User: The target is a mechanosensitive ion channel family protein from Novosphingobium, possibly just one domain of it.

Target sequence: MAGSLKKLTYGDSEGRIVLPVGVAYGSEPEKVRKLLADIAVSHEKVLGDPPPRVVIDTLGDNAINLNLLCFLGDVNQRMTVRSDLYFAIIKALDEVGISIPYPQRELWLHDARMPQAAKDL

Starting nanobody, numbered sequentially: QVQLAESGGGLVQPGGSLRLSCSASGGDGEIHIMGWYRQAPGKQRELVASILMASPSFTNYADSVKGRFTISRDNVEKRVYLEMNNLKPEDTAVYYCNAIQDGTKYWGQGTQVTVSS

Co-folded model of the target and the binder:
Amino acid sequence: MAGSLKKLTYGDSEGRIVLPVGVAYGSEPEKVRKLLADIAVSHEKVLGDPPPRVVIDTLGDNAINLNLLCFLGDVNQRMTVRSDLYFAIIKALDEVGISIPYPQRELWLHDARMPQAAKDL
Amino acid sequence: QVQLAESGGGLVQPGGSLRLSCSASGGDGEIHIMGWYRQAPGKQRELVASILMASPSFTNYADSVKGRFTISRDNVEKRVYLEMNNLKPEDTAVYYCNAIQDGTKYWGQGTQVTVSS
Repeated sequence: MAGSLKKLTYGDSEGRIVLPVGVAYGSEPEKVRKLLADIAVSHEKVLGDPPPRVVIDTLGDNAINLNLLCFLGDVNQRMTVRSDLYFAIIKALDEVGISIPYPQRELWLHDARMPQAAKDL
Repeated sequence: QVQLAESGGGLVQPGGSLRLSCSASGGDGEIHIMGWYRQAPGKQRELVASILMASPSFTNYADSVKGRFTISRDNVEKRVYLEMNNLKPEDTAVYYCNAIQDGTKYWGQGTQVTVSS
């Protein structure tokens, strides 16, 4: 595992969690970074030292892929905190108008529900 | 630096109500989250409630206050409120306003809430 040294420094088994988050191209990455970091800092189980970090992981075909990295004081709560943070992130991105990319085919099918006025013809 | 100004604490009988208010000013950048923490003598500071400033529907409450306390906000004025109903002696604490800007937590000076017969 010669390439795993970087990974072992911040692995989940040492109280760190990593939350991948994809946002649409056209989003301002620095605004997203600040929002995600603030959400993590607001969670009572997330440590402030080391502080949460947000990094761009990849520039994907449909999304800017970010990683939110946090540390927990109690590793036994990792699944709960991860879920709490994802619920908060999804809601926050929606409320501030930052799109989470959606496959075009799936989005088109949802939009096939015609406006009520069109249905009344 | 974000500055927080709190008001609304006091002495109240069990079953009574209080409304806390806090305003944020200063600092460079967006305040995404504001909230309230409390600290009783000899205990650690704990979250009471928090709210996303962009959305009134995104709130978070400690289990001990759910159904009794309501957090709300005014994002234009950067104000947060805590409506505390059906207060109990165990709610006695110093209540601190909190704001988060660019990953840093900021705190008010605290306001005392005392619930006693």

Reply: Every structure and outcome here reflects how a prediction model sees the interface, and none is an experimental measurement.

User: What does H32→I/I33→Y do in the binder's CDR1?

Reply: H32 lies against target K34, L35 and D38, hydrogen-bonding to D38, while I33 touches I39 and S42. The mutant scores below the starting design, and the model cannot place it reliably. Losing the histidine's hydrogen bond may contribute, but neither mutation can be singled out.

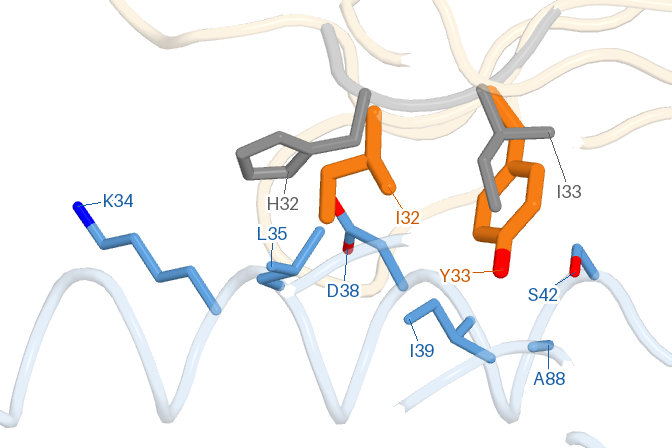
H32→I/I33→Y overlaid on the earlier pose near D38 and I39, with old side chains gray, new ones orange and target residues blue. The close-ups each come from a single predicted structure, whose polar contacts are dashed; a bond that most other predictions lack is treated as absent in the text.

User: And S57→T, in CDR2?

Reply: S57 hydrogen-bonds to target K91. The mutation is predicted to be beneficial and is carried forward. T57 only grazes K91 and E95, so the contacts do not explain the gain.

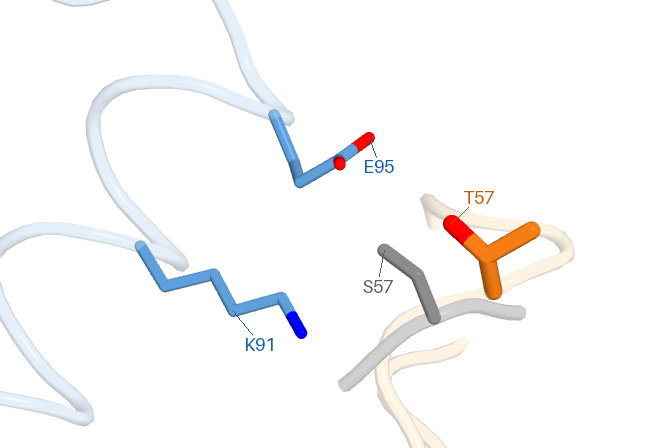
S57→T beside target K91 and E95.

User: What about I100→R in CDR3?

Reply: I100 rests on target D38, V41 and S42. This mutant scores far below the best design so far, with no dependable binding pose. Despite the acidic D38 nearby, a long, charged side chain probably suits this spot less than compact isoleucine does.

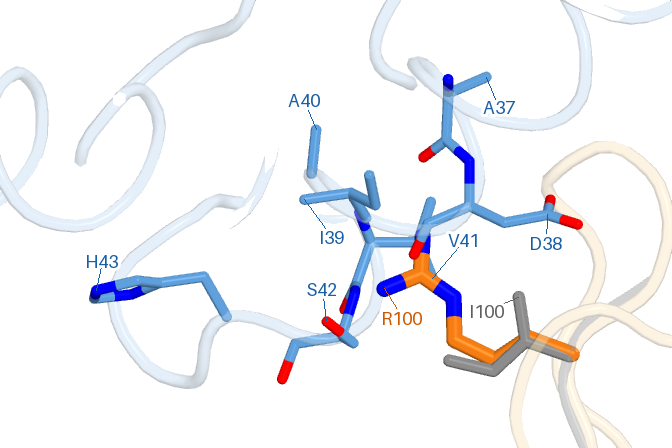
I100→R overlaid on the earlier pose near target D38, V41 and S42.

User: How does F58→Y/I100→T fare?

Reply: F58, in CDR2, contacts target A88, K91 and A92, and I100 covers the patch around V41. The pair is computed to be strongly unfavorable, leaving the pose uncertain. Both mutations bring a hydroxyl to a previously nonpolar side chain, which could be costly to bury, though their effects cannot be separated.

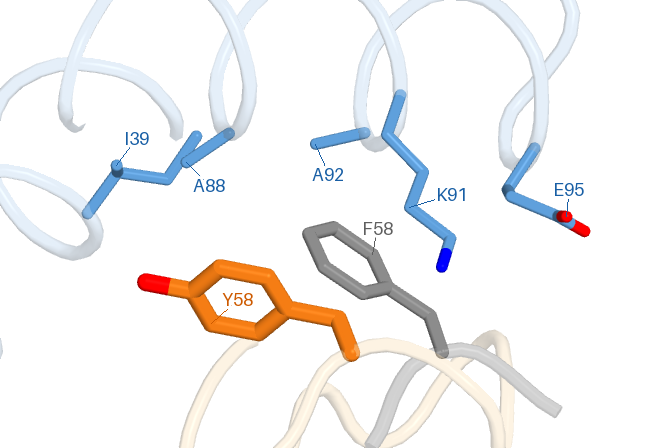
F58→Y near target A88, K91 and A92.

User: And I100→L?

Reply: Again the starting point is isoleucine against target D38, V41 and S42. The swap is predicted to be highly deleterious, and no convincing pose emerges. Leucine is equally large and hydrophobic but branches farther from the backbone, so the site appears to depend on isoleucine's particular shape.

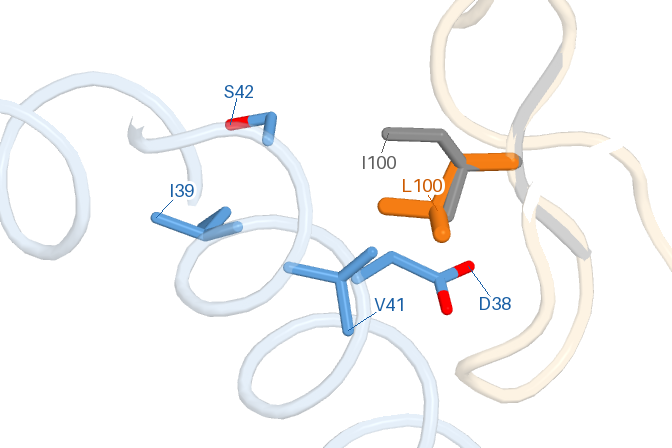
I100→L overlaid on the earlier pose near target D38, V41 and S42.

User: What happens with G103→Y in CDR3?

Reply: G103 makes a backbone hydrogen bond to target D38. The mutant scores below the best design so far. Y103 keeps that bond, touches target R33 and A37 and hydrogen-bonds to R33, while binder T57 gains a hydrogen bond to K91. These added contacts leave the decline unexplained.

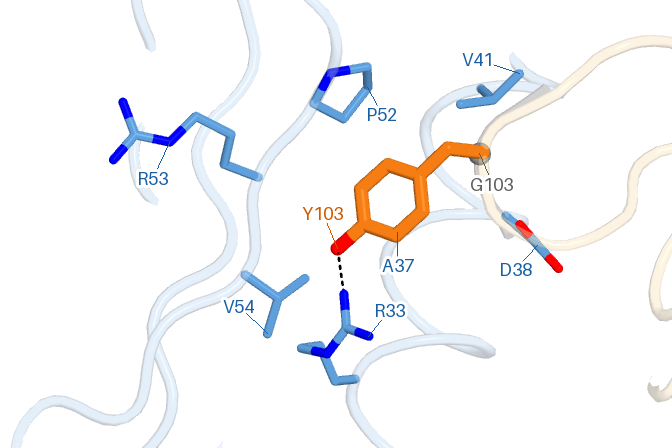
G103→Y near target R33, A37 and D38.

User: What about L52→F/F58→N in CDR2?

Reply: L52 touches only target A92, and F58 lies along A88, K91 and A92. Together the mutations are computed to be strongly favorable, and both are kept. F52 reaches L35, A92, E95 and V96, while N58 contacts K91 and hydrogen-bonds to E95. The larger ring plausibly fills a mostly hydrophobic patch between two target helices, although this mutant alone cannot assign the credit.

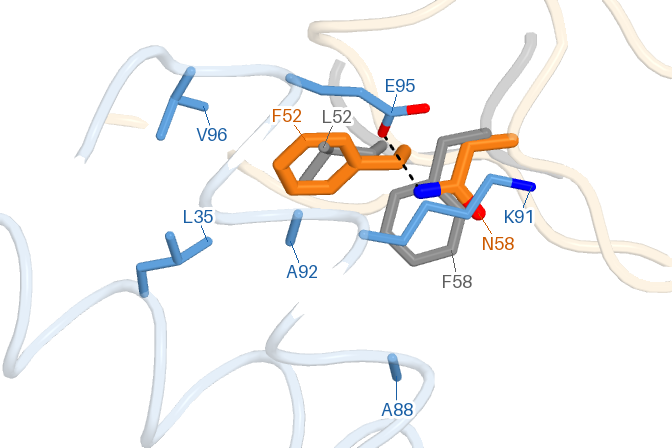
L52→F/F58→N near target L35, K91, A92, E95 and V96.

User: How does I33→F do?

Reply: In the current design, I33 touches just target S42. The mutant scores above its parent and becomes the best design so far. F33 spans D38, I39 and S42, and neighboring binder H32 picks up packing against D38. A broad ring probably covers this helix face more fully.

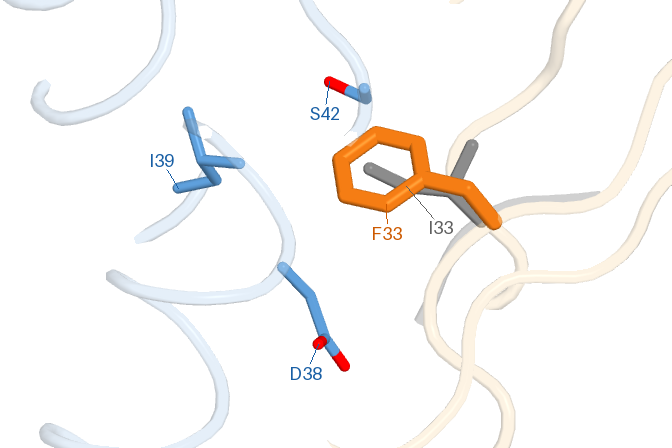
I33→F against target D38, I39 and S42.

User: And K105→R in CDR3?

Reply: K105 leans on target V41. The change is predicted to be neutral, so lysine stays. R105 still touches V41, hydrogen-bonds to its backbone and forms a salt bridge with target E44, which binder Y37 now hydrogen-bonds to as well. Such polar bonds may only repay the cost of displacing water.

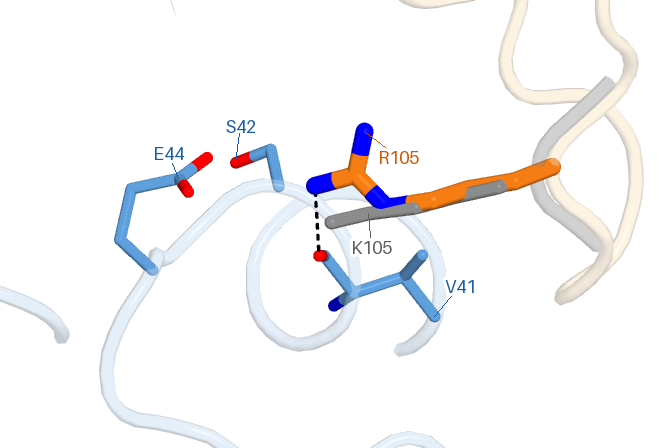
K105→R near target V41, S42 and E44.

User: What does F33→L do?

Reply: F33 covers target D38, I39 and S42. Leucine is computed to be unfavorable here and is not adopted. It retains D38 and S42 but loses I39, suggesting that the ring's reach to this hydrophobic residue is its advantage over both leucine and isoleucine.

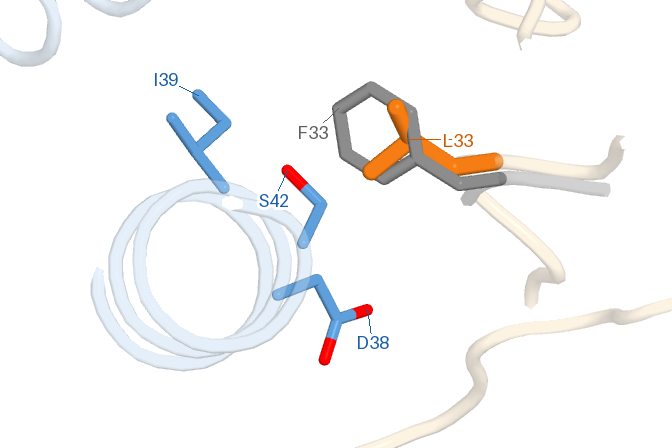
F33→L beside target D38, I39 and S42.

User: What about S55→N/D102→L?

Reply: S55, in CDR2, hydrogen-bonds to target E95. D102, in CDR3, touches K34 and makes a backbone hydrogen bond to D38. The double mutant scores below the best design so far. N55 preserves serine's contacts, whereas L102 keeps K34 but loses the bond to D38. That loss, along with removing a negative charge near target R33 and K34, may be responsible, but S55→N cannot be ruled out.

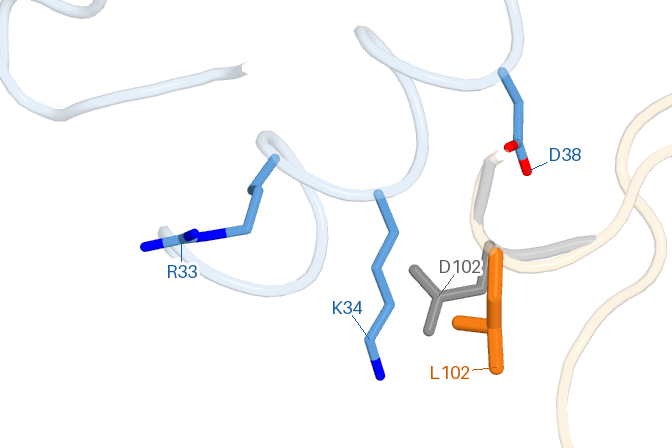
D102→L near target R33, K34 and D38.

User: And H32→L/N58→P?

Reply: H32 sits against target K34 and L35 and hydrogen-bonds to D38, while N58 touches K91 and hydrogen-bonds to E95. This combination is predicted to be severely deleterious, and the model finds no trustworthy pose. Neither new side chain can form those hydrogen bonds, and proline may also distort the backbone. Either mutation could be to blame.

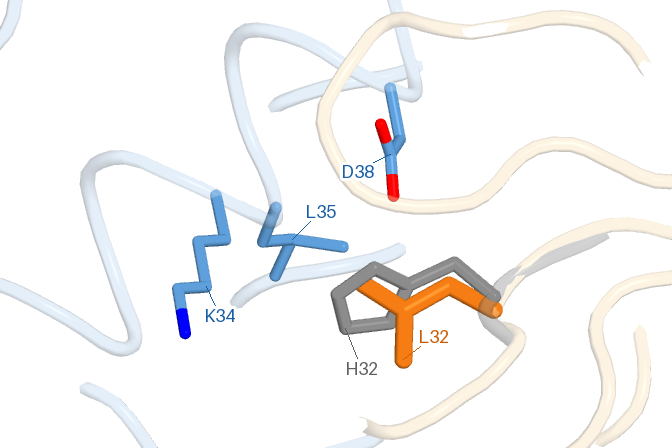
H32→L overlaid on the earlier pose near target K34, L35 and D38.

User: How does D102→K fare?

Reply: D102 contacts target K34, and its backbone bonds to D38. The mutant scores far below the best design so far. K102 keeps the backbone bond, but the K34 contact disappears and the pose shifts. Repulsion from target R33 and K34 is a likely cause, consistent with aspartate's salt bridge to R33 in the starting design.

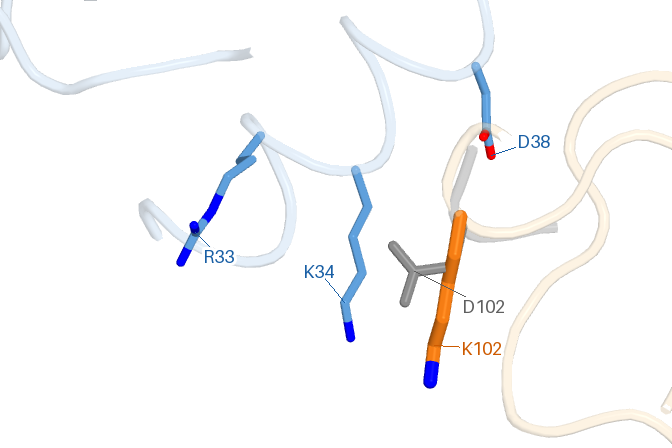
D102→K near target R33, K34 and D38.

User: What happens with N58→F?

Reply: N58 lies against target K91 and E95, with a hydrogen bond to E95. Restoring phenylalanine is predicted to be neutral, and asparagine remains. F58 trades that bond for packing on A88, K91 and A92, and binder Y37 gains a hydrogen bond to E44. Since either residue serves at 58, the earlier gain from L52→F/F58→N probably comes mainly from F52.

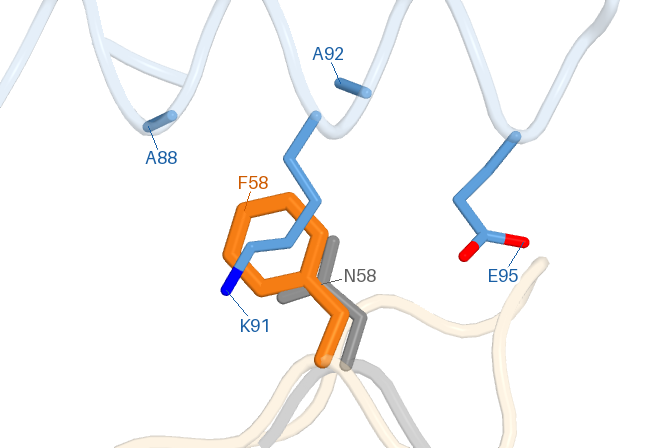
N58→F near target A88, K91, A92 and E95.

User: And F52→R?

Reply: F52 nestles among target L35, A92, E95 and V96. Arginine is computed to be very unfavorable. It forms a salt bridge with E95 but gives up the packing, and one charge pair apparently cannot replace hydrophobic coverage of this patch.

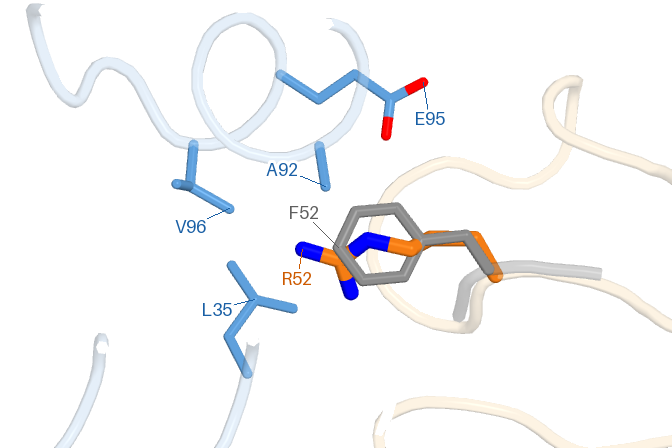
F52→R near target L35, A92, E95 and V96.

User: What about G103→H?

Reply: G103 contributes its backbone hydrogen bond to target D38. The mutant scores about level with the best design so far, so glycine stays. H103 keeps the bond and adds contact with target P51. As with tyrosine, extra side-chain contact here brings no predicted benefit.

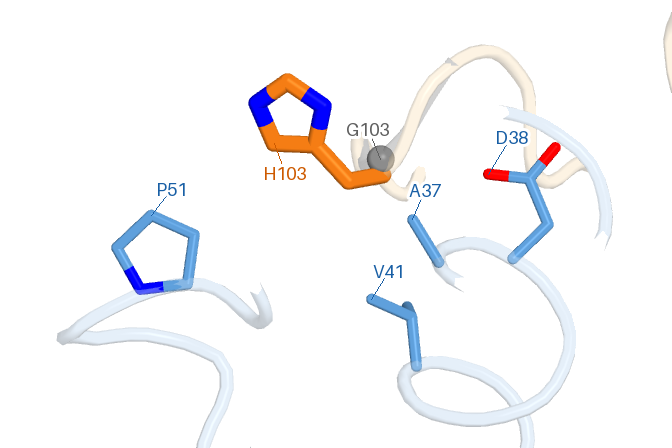
G103→H near target D38 and P51.

User: Which design is best overall, and what does this target want from a binder?

Reply: The best design carries I33→F/L52→F/S57→T/F58→N. It scores far above the starting nanobody, and its interface is predicted with confidence.

Final sequence: QVQLAESGGGLVQPGGSLRLSCSASGGDGEIHFMGWYRQAPGKQRELVASIFMASPTNTNYADSVKGRFTISRDNVEKRVYLEMNNLKPEDTAVYYCNAIQDGTKYWGQGTQVTVSS

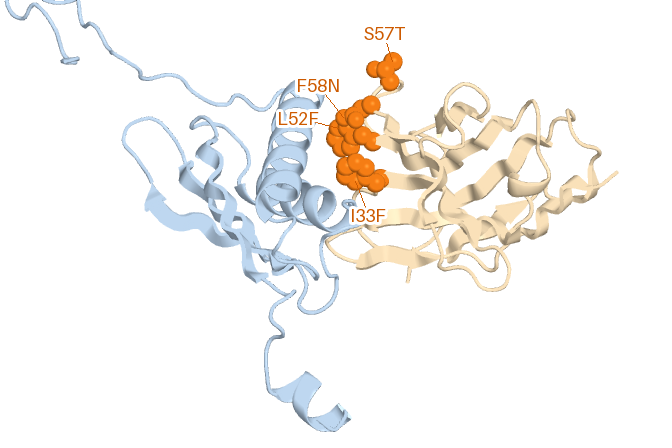
The whole final complex, with the target pale blue, the binder pale orange and side chains that differ from the start as orange spheres.

The predictions favor well-fitted hydrophobic side chains against two target helices. On the binder, that means phenylalanine at 52 over target L35, A92 and V96, phenylalanine at 33 reaching I39, and isoleucine at 100 against D38, V41 and S42.

Around this core, the favored design hydrogen-bonds to target D38 through H32 and the backbone at 102 and 103, and to E95 through S55 and N58. H32 and S55 change only in double mutants, so their individual importance is uncertain. Aspartate is preferred at binder 102, near target R33 and K34, and threonine over serine at 57. There is latitude for asparagine or phenylalanine at 58, glycine or histidine at 103, and lysine or arginine at 105.

The predictions argue against arginine at 52 or 100, lysine at 102, leucine at 33 or 100, and tyrosine at 103. Extra polar bonds alone bring no computed gain in these mutants, while covering the target's hydrophobic patches with the right shape appears to matter most.